Engineer: The target is lysozyme from Enterobacteriaceae.

Target sequence: MPLRSTHFTPACVAFIQQWQGLSLEKYQDKNGVWVIGYGHEITADETFDTPITAMQAESLLLADLKRCEALIHEKRPQLKDRFQQEALIAWIFSVGITRFSTTEIWPGAISQPEMF

Starting nanobody, numbered sequentially along the chain: EVQLVESGGGLVQPGGSLRLSCAASGRSVSNFLMAWYRQAPGKGRELVAGITSEELTVYADSVKGRFTISRDNAKNTLYLQMNSLRPEDTAVYYCAAYERVFDSSGRYLTEVTEYWGQGTLVTVSS

Modelled complex:
């Protein structure tokens, strides 16, 4: 099956954009993580010293979604339902892509706040 | 502040059905991400189903096809319809809600704030 058949539905993209919000300038969250665009966590190899455009923010989001999709294919190779793949992507983005590990990409592993 | 109260748990035979409800109070949760978790004795808490504000849904493999998550924003309530229940579905079921708040410049004021209910027990036994 060709990997090029994977597209992100408008509902998935709209939710993620709404959940993440849009910032055209980088800023630090409460944990000191640098963020720009639609929740893109800035890596050591990136520089955003001037504001980005909305189109650049969308491009960053698409790259992040594709990276998350690749991880899902690696960790859940039996999950063939495209609708379920997109729902899982949206869920993972909701809890923060840099905070999950291979053991935390499943919904049950994402949050275990025994004291909460 | 948001408070979550689950209801609808109980004892049911294998193959039976139950509908769980989670009533939210304090504020509207229409923009929140909502979820059902469960915890069986001696096990960690696991996600059963989640639903976004745009009504995208995710399910654990073990419940897909049998459980349906839904929300009614007018009633500020989350539901879990559980069909074809099995003994391994026995657990305390928890409602969870997740909130993210932003300022006018798009900077978020909090990370993700989690709200949890007290849980409702579901026992599936013959």

Analyst: Every structure and binding effect discussed here is computed rather than measured.

Engineer: What does T57Q do in the binder's CDR2?

Analyst: This mutant is inferior to the starting design by the score. Thr57 only grazes the target's Ala87, and with glutamine there is no reliable pose, so the contacts cannot explain the drop. The starting design remains the current lead.

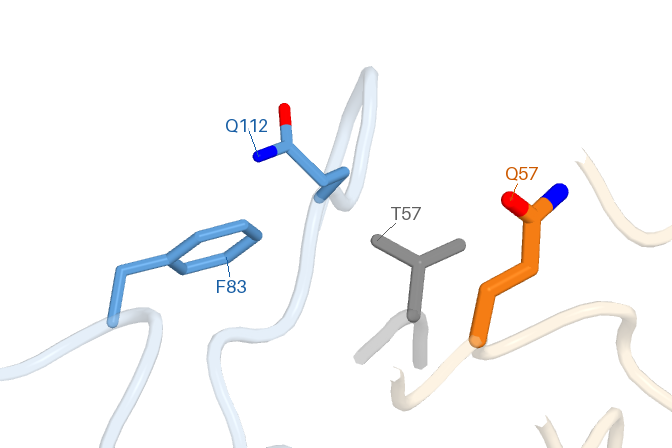
T57Q with target Phe83 and Gln112; in close-ups, the old side chain is gray, the new one orange and target residues blue. Only one of the repeated predictions is pictured each time, with dashes for its possible hydrogen bonds; the text goes by what most predictions agree on, which may be fewer bonds.

Engineer: And Y59D, in the same loop?

Analyst: The score is essentially level, so Tyr59 stays. It makes only glancing contact with the target's Gln84, and aspartate finds no consistent partner. There seems to be little to lose here.

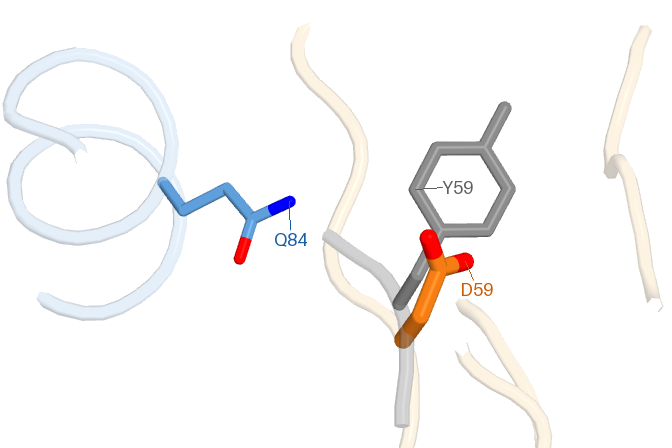
Y59D with target Gln84.

Engineer: How does Y108R fare in CDR3?

Analyst: It is superior by the score and becomes the current lead. Tyr108 hydrogen-bonds through its backbone to the target's Tyr27. Arginine keeps that bond, lies against Tyr27 and forms salt bridges with the target's Asp29 and Glu41. A long, positive side chain plausibly makes better use of this acidic patch than tyrosine does.

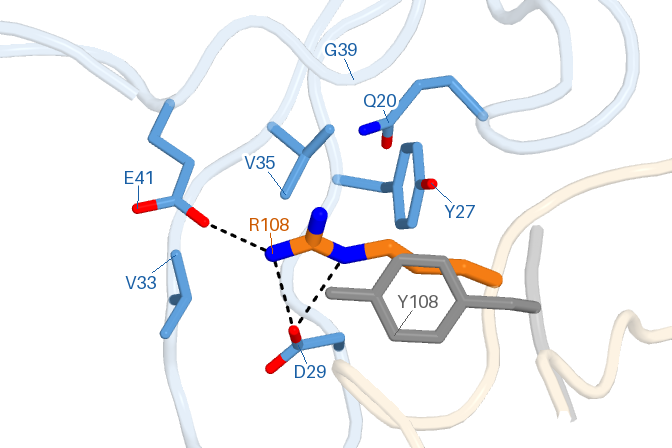
Y108R with target Tyr27, Asp29 and Glu41.

Engineer: What about G106L nearby?

Analyst: By the score, it is inferior to the current lead. Gly106 skims the target's Gly21 and Leu22, while leucine makes no lasting contact. The binder moves, and despite new contacts elsewhere, its Phe102 leaves the target's Gln20 and Gly21. Glycine may allow a loop shape that leucine disfavors.

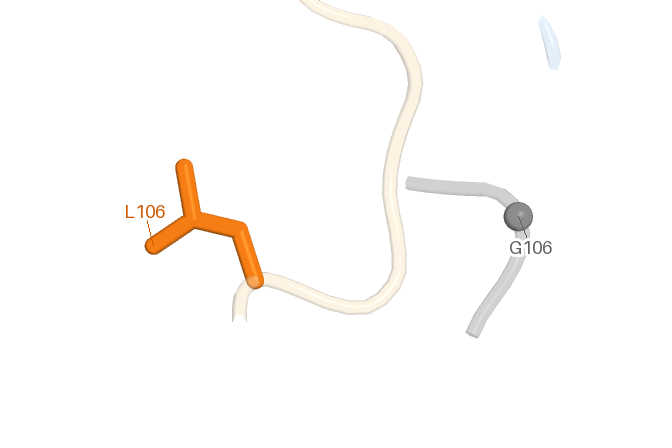
G106L, with the old binder laid onto the new pose and no target residue near enough to draw.

Engineer: What happens with T52L in CDR2?

Analyst: This mutant is far superior by the score and takes over as the current lead. Thr52 rests against the target's Phe15, whereas leucine also reaches Ala90 and Trp91. Nearby, binder Leu56 gains contact with Phe15 as Glu54 loses it. Replacing a short polar side chain with a longer nonpolar one probably fills this hydrophobic helical surface more completely.

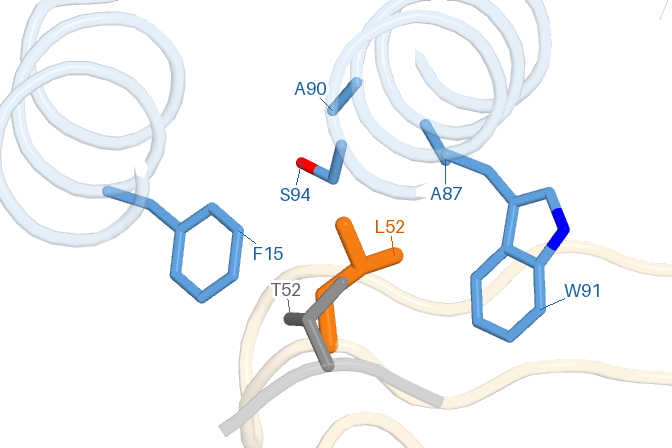
T52L with target Phe15, Ala90 and Trp91.

Engineer: And L33I in CDR1 together with R107H in CDR3?

Analyst: The pair is superior by the score, so both join Y108R and T52L in the current lead. Ile33 keeps leucine's contacts with the target's Phe15, Trp19 and Trp91, but trades Ser94 for the nonpolar Val95. His107 retains arginine's contact with the target's Tyr27 and gives up Ser23. Isoleucine's branching may suit the hydrophobic patch, but neither mutation can be credited alone.

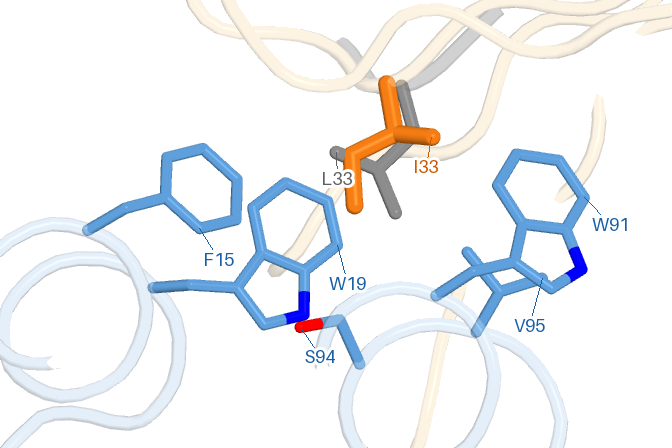
L33I with target Phe15, Trp19, Trp91, Ser94 and Val95.

Engineer: What does G50Y do in CDR2?

Analyst: It is far inferior by the score. Gly50 sits just within reach of the target's Trp91. Tyrosine presses against that ring and hydrogen-bonds to the backbone of target Ala87, but the pose changes. The binder's Ala35 and Leu47 lose Trp91, and its Ile33 loses Val95. The added bulk appears to displace neighbors that already fit well.

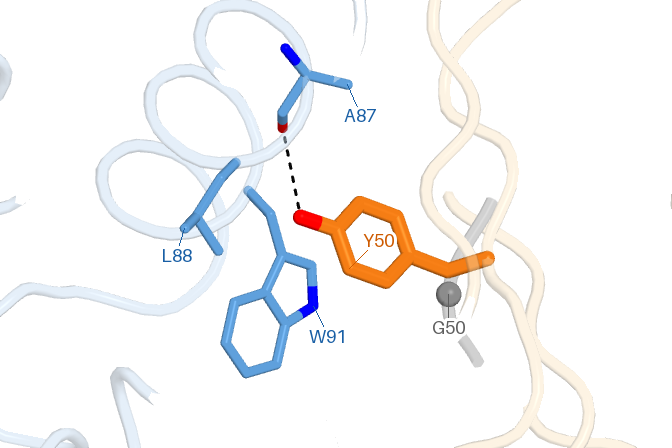
G50Y with target Ala87, Leu88 and Trp91.

Engineer: How about V58E in CDR2 with R100V in CDR3?

Analyst: That mutant is inferior by a wide margin on the score. In the current lead, Val58 nestles against the target's Ala87, Leu88, Trp91 and Trp106. Arg100 lies against the target's Trp19 and hydrogen-bonds to its backbone and to Gln20. The mutant cannot be placed with confidence. A charge in valine's hydrophobic surroundings could be costly, but the two effects cannot be separated.

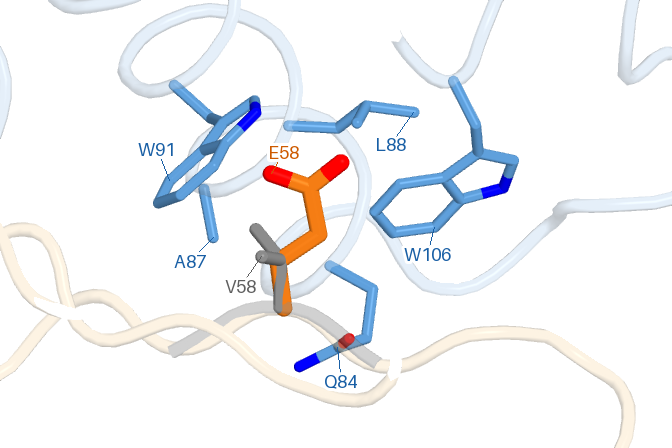
V58E laid onto the earlier design's pose, with target Ala87, Leu88, Trp91 and Trp106.

Engineer: And L56M with V58I, both in CDR2?

Analyst: The score hardly moves, and neither is carried forward. Met56 keeps leucine's contact with the target's Phe15 but loses Ala87. Ile58 holds the target's Ala87, Leu88 and Trp91 but loses Trp106. Both remain hydrophobic, which may be why the pair is tolerated.

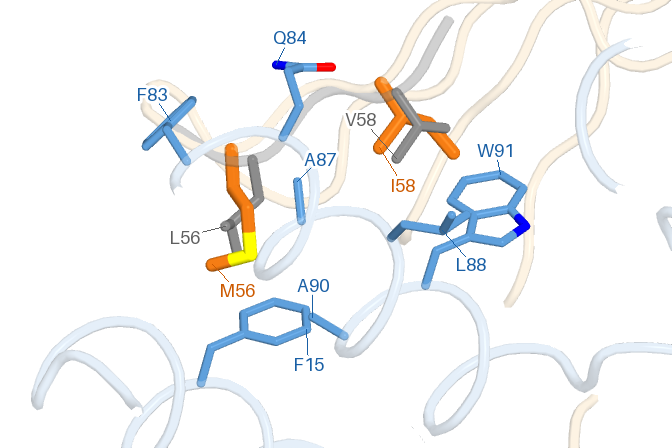
V58I and L56M with target Phe15, Ala87, Leu88 and Trp91.

Engineer: What comes of I33V in CDR1?

Analyst: It is comparable by the score, so Ile33 stays. Valine touches the same target residues, Phe15, Trp19, Trp91 and Val95, while some contacts elsewhere come and go. The smaller branched side chain seems sufficient for this patch.

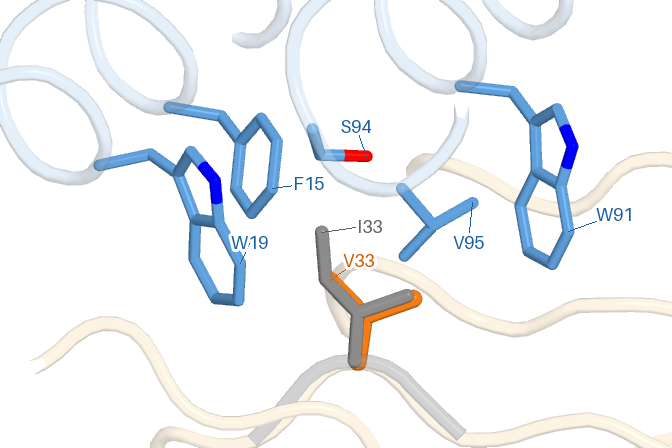
I33V with target Phe15, Trp19, Trp91 and Val95.

Engineer: What about L52W in CDR2 with R100A in CDR3?

Analyst: By the score, the pair is far inferior. Trp52 meets the same target residues as leucine, Phe15, Ala90 and Trp91. Ala100 still touches the target's Trp19 but lacks arginine's hydrogen bonds. The binder repositions, its Thr57 losing a backbone hydrogen bond to target Gln84 and its Arg108 no longer lying against Tyr27. Tryptophan may be too bulky, though either mutation could contribute.

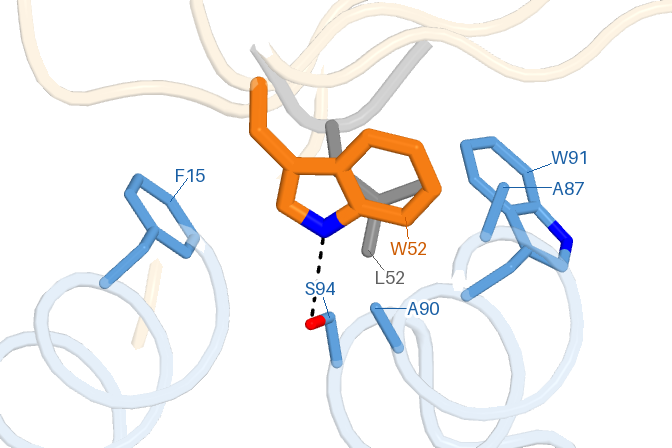
L52W with target Phe15, Ala90 and Trp91.

Engineer: How does G50Q fare in CDR2?

Analyst: It comes out far inferior by the score. Glutamine makes fuller contact with the target's Trp91 than glycine does, but the binder shifts, its Ile33 and Ala35 both lose Trp91, and Ile33 also loses Val95. Since tyrosine and glutamine cause similar disruption despite their different chemistry, lack of room is the likely problem.

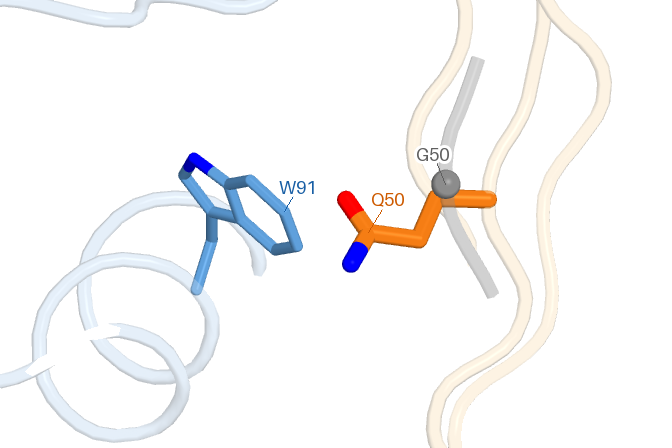
G50Q with target Trp91.

Engineer: And R100Y by itself in CDR3?

Analyst: The score places it as far inferior to the current lead. Arginine engages the target's Trp19 and Gln20, whereas the tyrosine mutant yields no dependable pose. A rigid ring may not fit where a flexible chain does, but there are no new contacts to check that against.

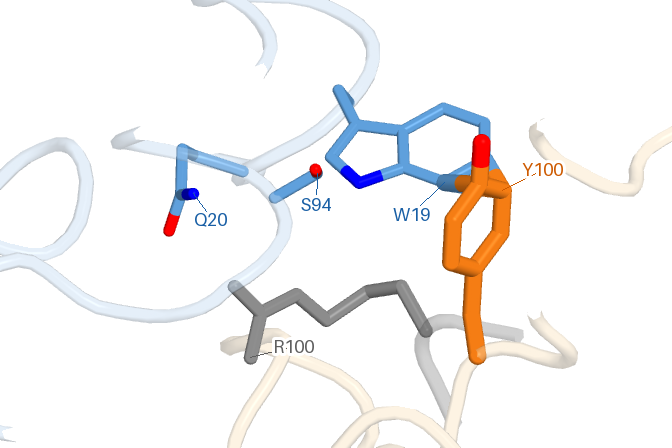
R100Y with target Trp19, Gln20 and Ser94.

Engineer: What does R108N do in that loop?

Analyst: It is about even by the score, and Arg108 stays. Asparagine keeps the backbone hydrogen bond to the target's Tyr27, gives up the salt bridges to Asp29 and Glu41, and hydrogen-bonds to Gln20. The binder's Leu109 and Thr110 pick up Asp29. These polar contacts may compensate, so positive charge does not appear essential here.

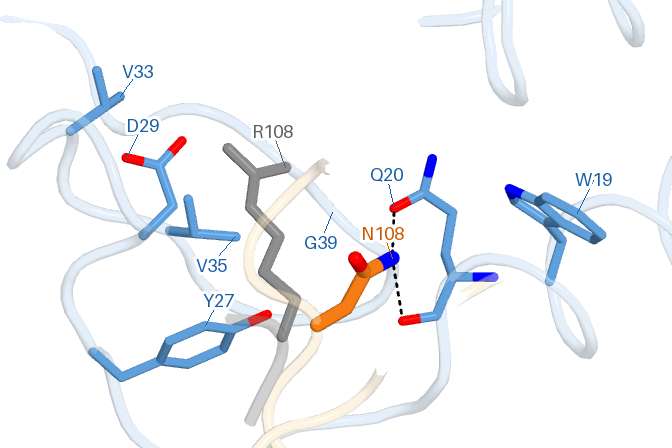
R108N with target Gln20, Tyr27 and Asp29.

Engineer: How about L52M in CDR2?

Analyst: The score shows no real difference, so Leu52 is retained. Methionine preserves the contacts with the target's Phe15, Ala90 and Trp91 and adds Ala87. That fits a preference for a medium-sized hydrophobic side chain.

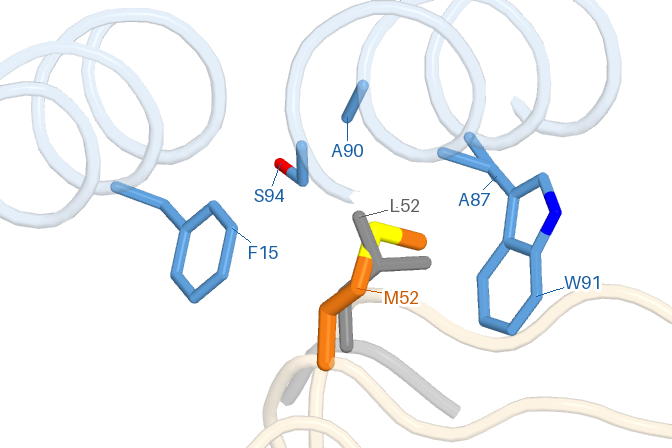
L52M with target Phe15, Ala87, Ala90 and Trp91.

Engineer: What happens with R100G in CDR3?

Analyst: It is on a par with the current lead by the score and is not adopted. Glycine loses arginine's hydrogen bonds and only brushes the target's Trp19. In the altered pose, binder Arg108 settles against Trp19 instead of Tyr27, perhaps compensating. Arg100's contacts thus seem dispensable, and their loss alone cannot explain the other mutants at this position.

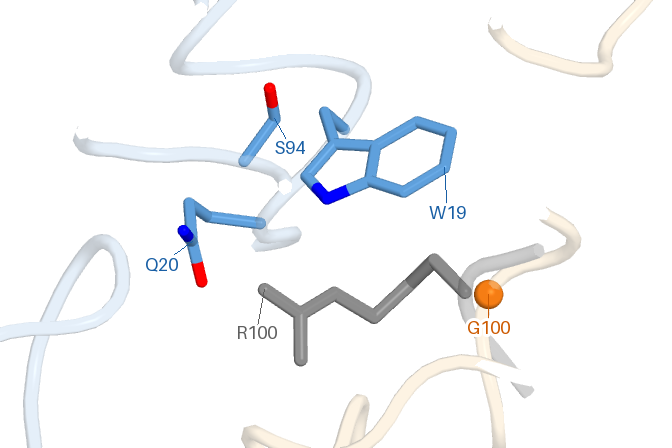
R100G with target Trp19, Gln20 and Ser94.

Engineer: And N31P in CDR1 with E55Q in CDR2?

Analyst: The pair is roughly equivalent by the score, leaving the current lead unchanged. Asparagine and proline both scarcely reach the target's Trp19. Glu55 grazes the target's Ala11 and Phe83, and glutamine only Phe83. Both positions look peripheral.

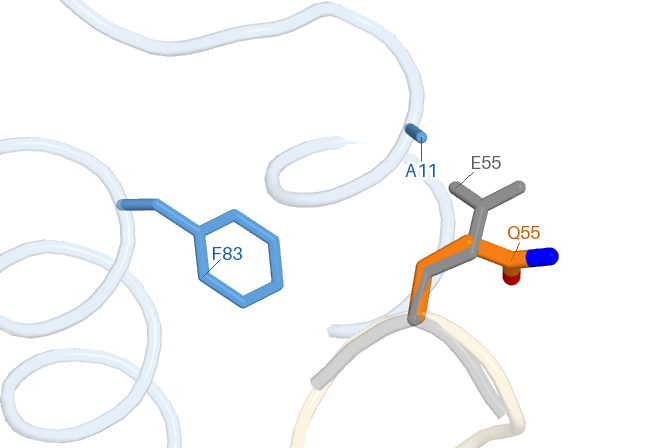
E55Q with target Ala11 and Phe83.

Engineer: Which design ranks best overall?

Analyst: The one carrying L33I, T52L, R107H and Y108R. It is far superior to the start by the score, and its interface is predicted with confidence.

Its sequence: EVQLVESGGGLVQPGGSLRLSCAASGRSVSNFIMAWYRQAPGKGRELVAGILSEELTVYADSVKGRFTISRDNAKNTLYLQMNSLRPEDTAVYYCAAYERVFDSSGHRLTEVTEYWGQGTLVTVSS

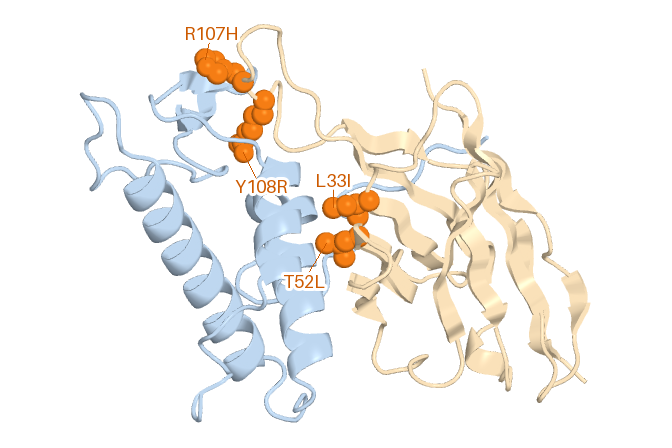
The whole final complex, with the target pale blue, the binder pale orange and side chains that differ from the start as orange spheres.

Engineer: What does this target want from a binder?

Analyst: The predictions favor closely fitted hydrophobic side chains over the target's Phe15, Trp19 and Trp91. Binder position 52 gives the largest single gain, with leucine or methionine serving equally, and position 33 takes isoleucine or valine. The binder's Ala35, Leu47, Leu56, Val58 and Tyr98 complete that surface, with glycine preferred at 50.

At the target's polar patch of Gln20, Tyr27, Asp29 and Glu41, they favor a side chain at binder position 108 that forms salt bridges or hydrogen bonds, as arginine and asparagine do. Position 100 accepts arginine or glycine.

They disfavor bulk at 50, leucine at 106, glutamine at 57 and tyrosine at 100. Glutamate at 58 and tryptophan at 52 are also suspect, although each appears only alongside a mutation at 100.